Biochemist: The target is small ribosomal subunit protein bS16 from Yersinia pseudotuberculosis serotype I.

Target sequence: MVTIRLARGGAKKRPFYQVVVTDSRNARDGRFIERVGFFNPIASGQAEALRLDLDRIEHWIGLGATVSDRVSVLIKDAKKAA

Starting minibinder: EPVFPAVVFIDKDGNANAWVLYNASVEEIKKEFNLKIGNEIKFLFKDKEYTIRLKSYRIMPDEDDDDNFYLIRISGILVQ

Predicted starting complex, target first:
């Protein structure tokens, strides 16, 4: 099953999330098909905290990918603010 | 009064959702953020402070690994 989800990355004291397309049948950490964005809620100053490649995300959804709850809510919040 | 780093989304009606990444137990988070409906919580985003009057919240665990890293979504109304 192909899923779009948050994957934690970065250093121990500076973590952030990548938004990745994964195959849940391969449950190993760090494996993904495509990175489609990032989300860093602790970004400071003018550093970019959120990037969503909506075209790629919709492409995968159109192919039947599921979206994790956290990513689904994040996309919804971002779209309402636009 | 604490001010938490966050990503803040605000819609045209003044509804606000703040996303915070926090390393603590759930009990510590509830105390430090004072998560009671009606309370006002301050967030820092893009060098601006936002005050949100709490209506609801979600504390979401990190499904991959660790342990006391939580993604917290705080929802409410932007105060001024």

Structural biologist: All structures and outcomes here are computed rather than measured, with each effect drawn from comparing predicted interfaces.

Biochemist: The first binder variant has R58->N, D65->H and L71->S. R58 forms a salt bridge with target D69, L71 rests against target Y17 and F39, and D65 has no steady partner. Is it a better binder?

Structural biologist: No, it is predicted to be far poorer, with no reliable binding pose. Losing both a charge pair and hydrophobic packing may be responsible. The starting design remains the parent sequence.

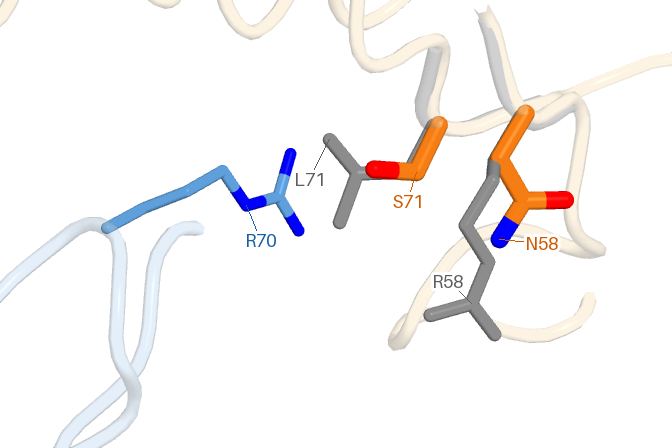
L71->S and R58->N with target R70, the parent overlaid on the variant's pose; old side chains are gray, new ones orange and target residues blue. In every panel, a dashed line is a polar contact in that particular model; the text goes by what most predictions agree on, which may be fewer bonds.

Biochemist: Next come V7->T, L21->N and D65->E. On neighboring strands, V7 touches target F39 and P41, and L21 touches target P15, Y17 and P41. Loop residue D65 is free. Is the association less stable?

Structural biologist: No, the modelled association becomes more stable, and all three mutations carry forward. T7 keeps valine's contacts, adds target A49 and hydrogen-bonds to target P41's backbone through both backbone and hydroxyl. N21 hydrogen-bonds to target Y17. These bonds may anchor the strands, though no single mutation can take the credit.

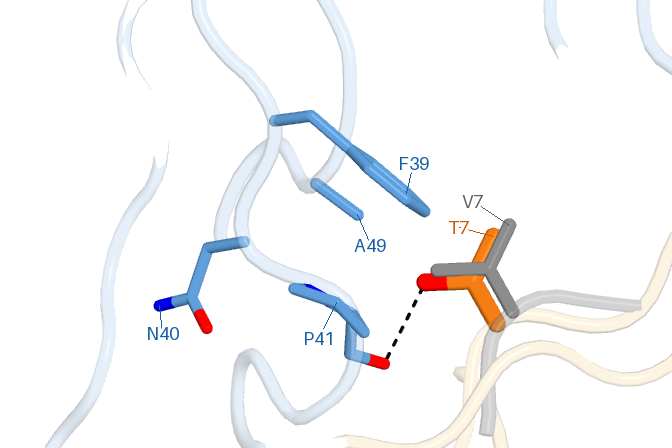
V7->T with target F39, N40, P41 and A49.

Biochemist: Consider T7->P, N21->L and N23->E. T7 and N21 make those hydrogen bonds, while N23 has no lasting contact. Does this variant bind more poorly?

Structural biologist: Yes, predicted binding is far poorer. L21 restores the earlier packing and E23 pairs with target K13, but P7 loses both bonds to target P41. Proline has neither a backbone NH nor a hydroxyl, which probably matters here.

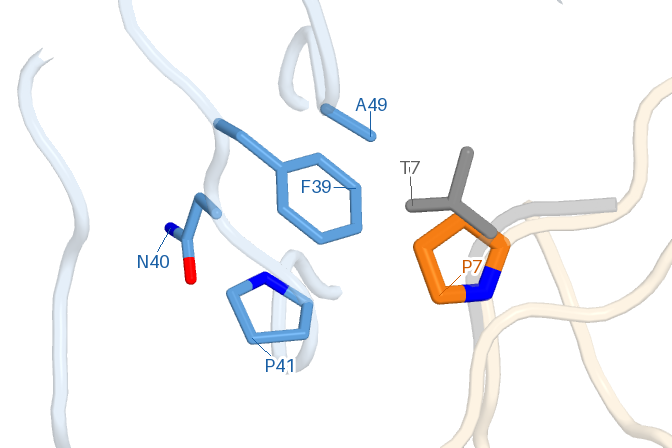
T7->P with target F39, N40, P41 and A49.

Biochemist: In D11->S, D47->G and F69->L, the aspartates touch target K80 and G45 respectively, and F69 lies against target R8, P15 and Y17. Does the complex strengthen or weaken?

Structural biologist: It weakens in the prediction. L69 keeps only target R8, S11 grazes target K80 and G47 loses contact. The smaller side chains probably cover too little surface.

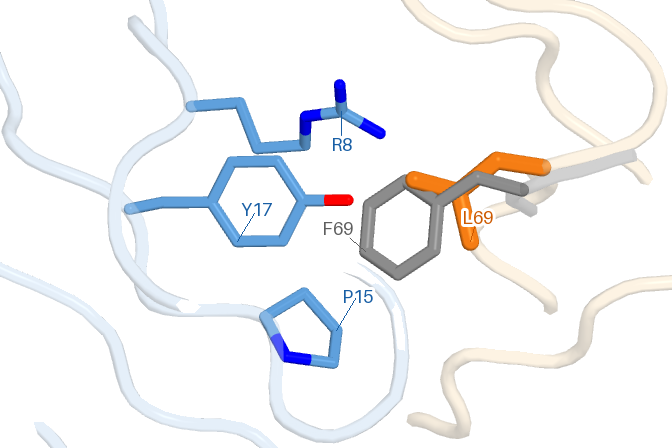
F69->L with target R8, P15 and Y17.

Biochemist: Now W19->E, V20->T and E63->Q. On the second strand, W19 sits against target F39, V73, L74 and D77, hydrogen-bonding to the last. V20 skims target P41 and I42, and E63 pairs with target R5 and R70. Is this a better binder?

Structural biologist: No, it is expected to be much poorer, and its placement is uncertain. Putting a charge on that largely hydrophobic patch is a likely cause.

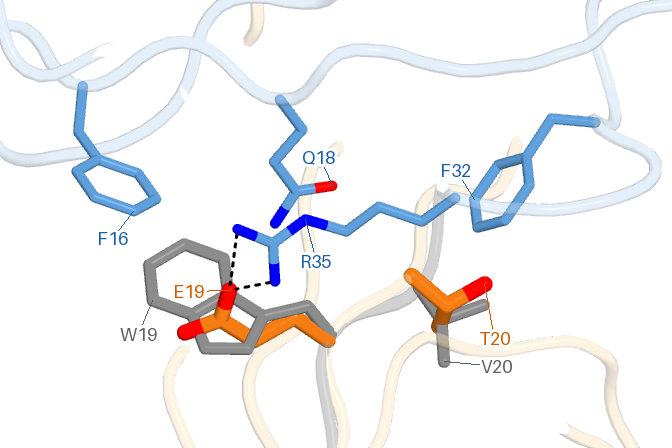
W19->E and V20->T with target F16, Q18, F32 and R35, the parent overlaid on the variant's pose.

Biochemist: Does W19->D alone, at that same patch, make the association less stable?

Structural biologist: Yes, predicted stability falls sharply, and no dependable pose emerges. This isolates position 19. Aspartate presumably cannot replace the ring's packing and may repel target D77.

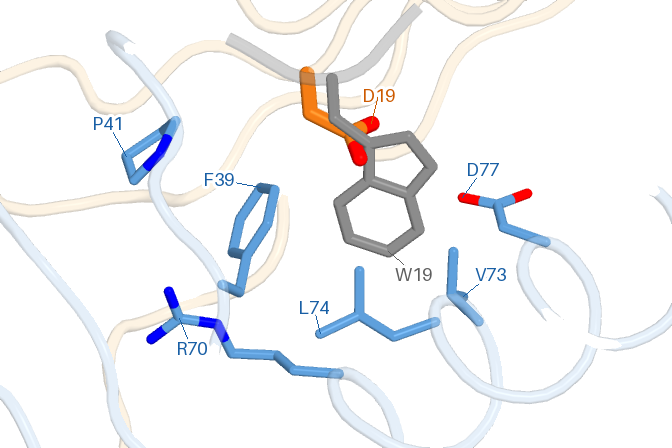
W19->D with target F39, P41, R70, V73, L74 and D77.

Biochemist: E1->G and N23->E replace residues without steady target contacts. Is binding poorer?

Structural biologist: No, it is predicted to be slightly stronger, so both join the parent sequence. Neither new residue finds a steady partner, leaving the small gain unexplained.

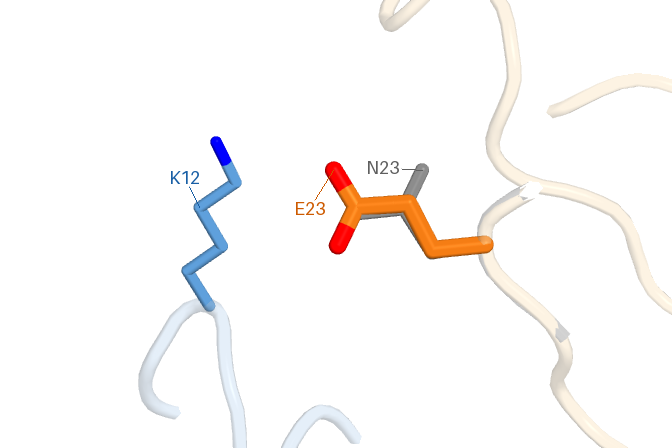
N23->E with target K12.

Biochemist: Take P61->R and D62->Y. P61's backbone hydrogen-bonds to target R70, and loop residue D62 forms a salt bridge with target R8. Do they strengthen or weaken the complex?

Structural biologist: They greatly weaken the modelled complex. R61 keeps the backbone bond, but Y62 trades the salt bridge for packing against target L6 and Y17, and binder T7 loses its bonds to target P41. A less acidic loop may suit these arginines poorly and shift the binder.

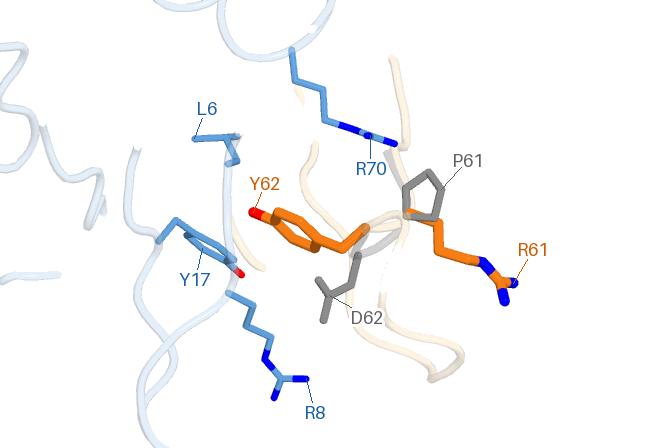
D62->Y and P61->R with target L6, R8, Y17 and R70.

Biochemist: E23->D, T51->I and Y57->F change strand residues with no regular target partners. Is this version better?

Structural biologist: No, the predictions put them on par, so the parent sequence stays. D23 pairs with target K13, while binder P61 loses its bond to target R70. Gains and losses may cancel.

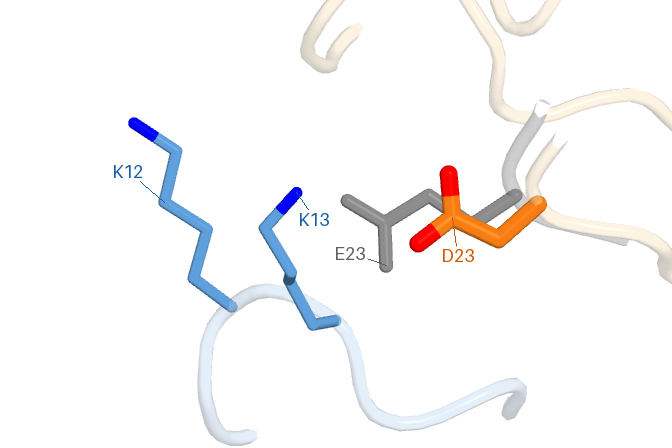
E23->D with target K12 and K13.

Biochemist: Does E23->Y alone, replacing that unpartnered glutamate, destabilize the association?

Structural biologist: No, the computed association is more stable, and Y23 is carried forward. It only brushes target R8 and P15, so the contacts do not readily explain the gain.

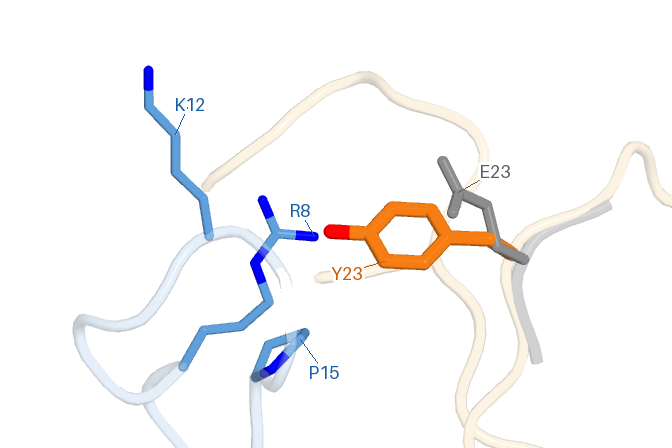
E23->Y with target R8, K12 and P15.

Biochemist: R73->N replaces a fifth-strand arginine that leans on target V73 and forms a salt bridge with target D77. Does the variant bind more poorly?

Structural biologist: Yes, far more poorly by prediction, without a trustworthy pose. Asparagine is shorter and neutral, so it probably cannot hold that target helix as arginine does.

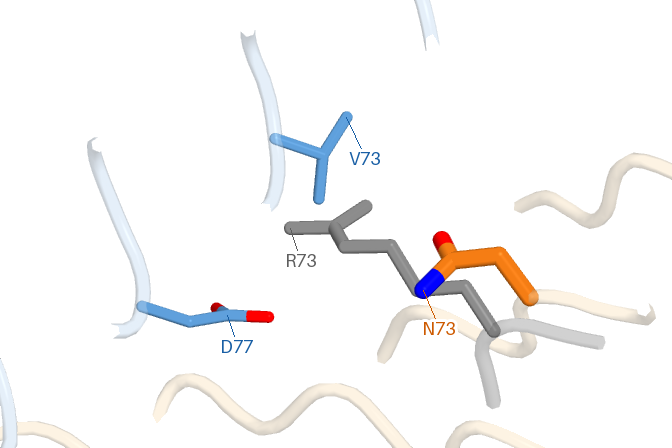
R73->N with target V73 and D77.

Biochemist: Then N21->I, Y23->K and E63->D. N21 now touches only target P41, Y23 brushes target R8 and P15, and E63 pairs with target R5 and R70. Is the complex stronger or weaker?

Structural biologist: Neither, as modelled, and the parent sequence stays. I21 contacts target P15, Y17, P41 and I42, but K23 has no steady partner and the shorter D63 scarcely reaches target R5. Added packing may offset the lost salt bridges.

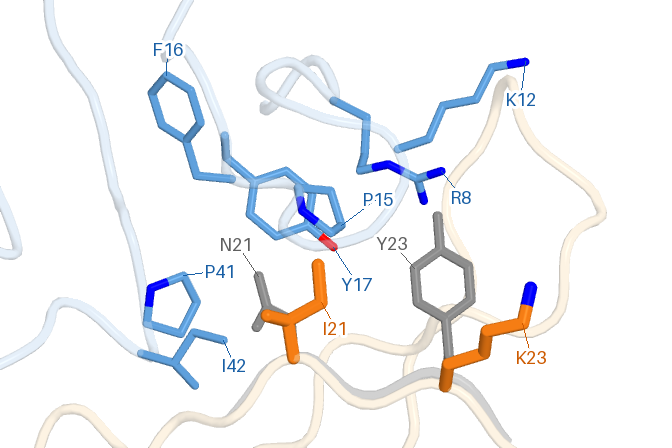
N21->I and Y23->K with target R8, K12, P15, F16, Y17, P41 and I42.

Biochemist: K46->S, D47->N and D64->W are all in loops. K46's backbone and D47 hydrogen-bond to target Q46, D47 also touches target G45, and D64 pairs with target R5. Is this a better binder?

Structural biologist: No, it is predicted to be poorer. S46 bonds to target Q46, N47 keeps only target G45, and W64 lies against target R5 and A27. Position 64's salt bridge disappears, as does binder E63's with target R70, and the new packing apparently fails to compensate.

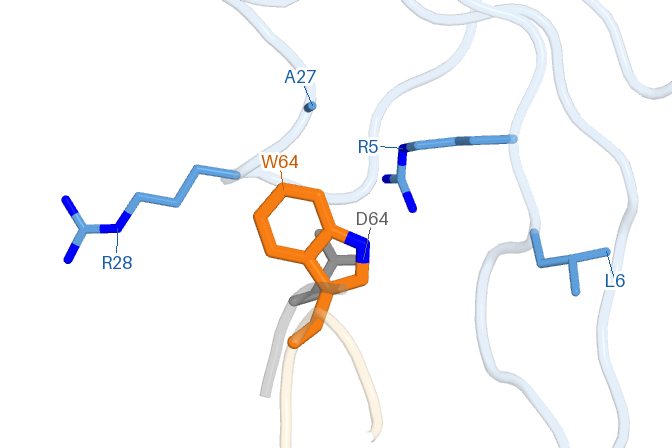
D64->W with target R5, L6, R28 and A27.

Biochemist: What about T7->W with N21->V? T7 fits against target F39, P41 and A49, and N21 meets target P41. Is the association less stable?

Structural biologist: Yes, much less stable in the prediction. W7 also reaches target L50, D77 and A81, and V21 adds target P15 and Y17. However, the hydroxyl's bond is gone, and binder F9 loses target L50, L74 and A78. The bulky ring may displace its neighbor.

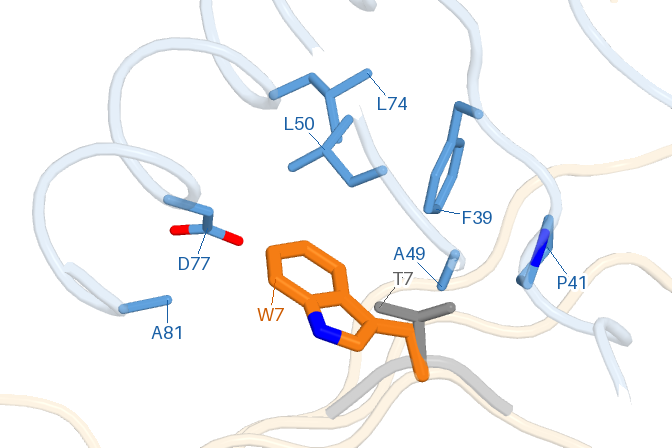
T7->W with target F39, P41, A49, L50, L74, D77 and A81.

Biochemist: S25->K and E32->K alter a loop and a helix position, neither steadily touching the target. Is binding poorer?

Structural biologist: No, expected binding is comparable, probably because neither lysine engages the target. They are not kept.

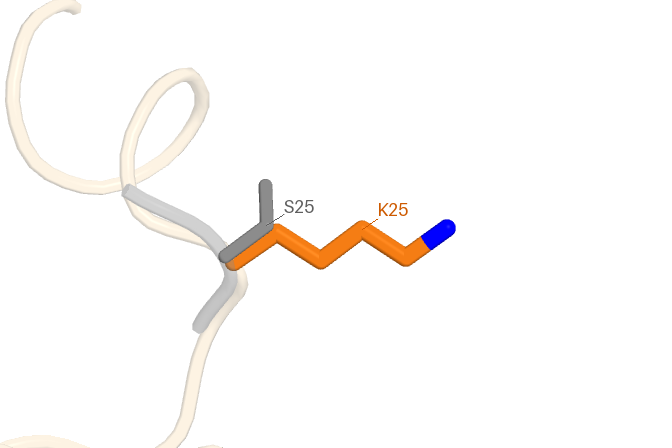
S25->K on the binder.

Biochemist: With W19->I and F45->E, the tryptophan covers target F39, V73, L74 and D77, while F45 just grazes target A49. Does the complex strengthen or weaken?

Structural biologist: It is predicted to weaken greatly, with no well-defined pose. Hydrophobicity alone may be insufficient at position 19, although E45 could share the blame.

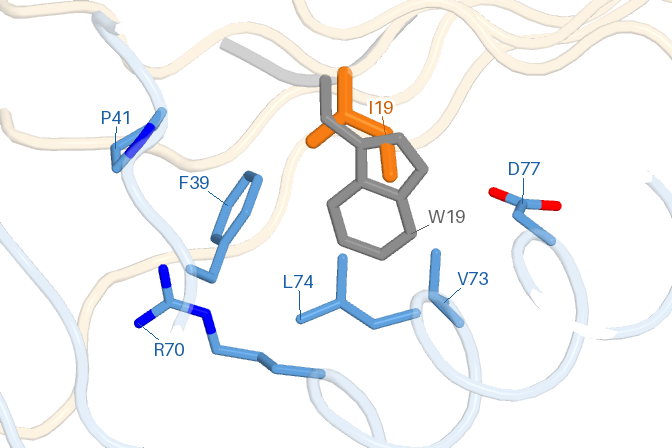
W19->I with target F39, P41, R70, V73, L74 and D77.

Biochemist: N21->V alone replaces the asparagine touching target P41. Is that a better binder?

Structural biologist: No, it is modelled as poorer, although V21 keeps target P41 and adds target I42. The contacts do not explain the loss, and the comparable variant containing I21 argues against a simple need for polarity.

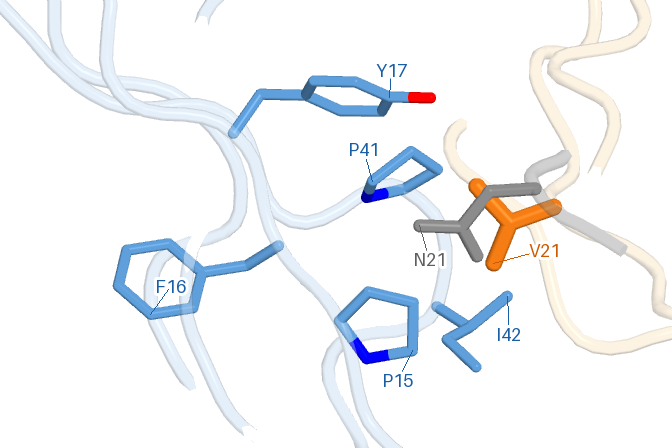
N21->V with target P15, F16, Y17, P41 and I42.

Biochemist: Consider T7->D, E63->Q and L71->E. T7 bonds to target P41 beside target F39, E63 pairs with target R5 and R70, and L71 touches target Y17. Does stability fall?

Structural biologist: Yes, computed stability drops steeply, and the binder cannot be placed reliably. Two carboxylates at packing positions are probably costly to strip of water, while Q63 cannot form salt bridges.

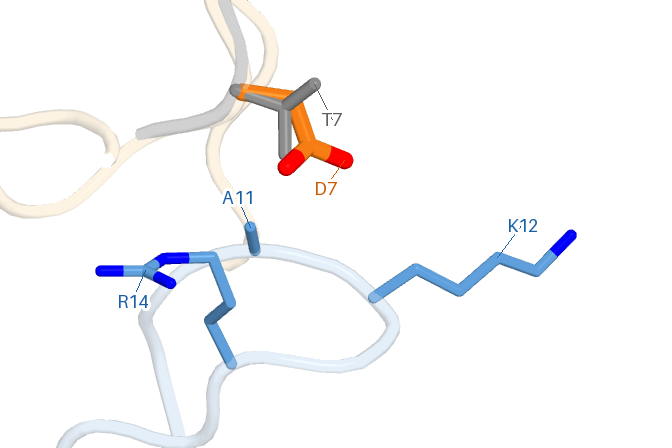
T7->D with target A11, K12 and R14, the parent overlaid on the variant's pose.

Biochemist: Now D47->Q, E65->W and F69->W. D47 contacts target G45 and Q46, E65 touches target R8, and F69 covers target R8, P15 and Y17. Does this bind more poorly?

Structural biologist: Yes, predicted binding is poorer. W65 still touches target R8. W69 gains target K12 and K13 but loses target Y17, and the binder's hydrogen bonds to target Q46 disappear. Those losses may outweigh the gains.

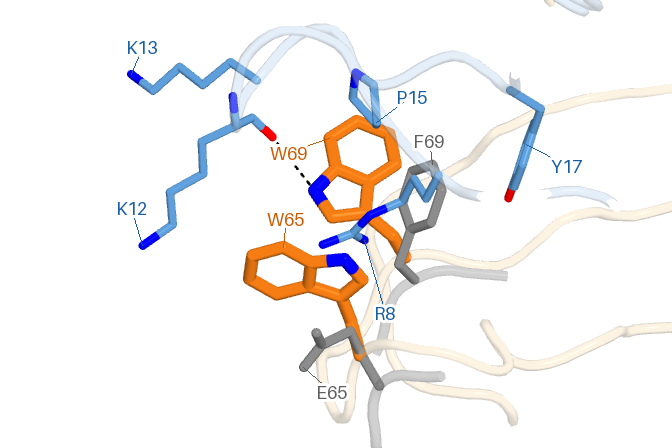
F69->W and E65->W with target R8, K12, K13, P15 and Y17.

Biochemist: Which design is best overall?

Structural biologist: The one carrying E1->G, V7->T, L21->N, N23->Y and D65->E. It is predicted to bind far better than the start, with a confidently modelled interface.

Final sequence: GPVFPATVFIDKDGNANAWVNYYASVEEIKKEFNLKIGNEIKFLFKDKEYTIRLKSYRIMPDEDEDDNFYLIRISGILVQ

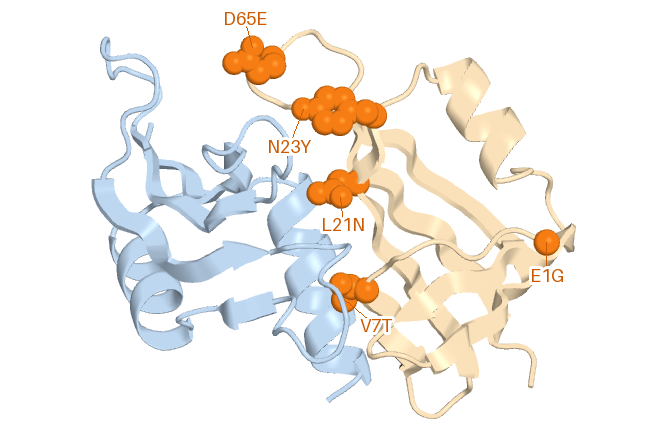
The final complex, with the target pale blue, the binder pale orange and side chains differing from the start as orange spheres.

Biochemist: What does this target want from a binder?

Structural biologist: The predictions favor a sheet presenting aromatic F9 and W19 to the patch around target F39, L50 and L74, with a long, positive R73 pairing with target D77. Single mutations support W19 and R73, whereas F9's role is inferred from contacts.

They also favor a small threonine at binder position 7 to bond with target P41's backbone, and hydrophobic F69 and L71 against target Y17. Acidic binder residues at 62 to 64 complement target R5, R8 and R70. Asparagine beats valine at binder position 21, and tyrosine beats glutamate at 23, for unclear reasons.

Mostly on the evidence of combined mutations, the predictions disfavor acids at binder positions 7, 19 and 71, proline or tryptophan at 7, resizing F69 and removing the acidic loop's charges. Extra contacts are not reliably favored when they cost existing ones.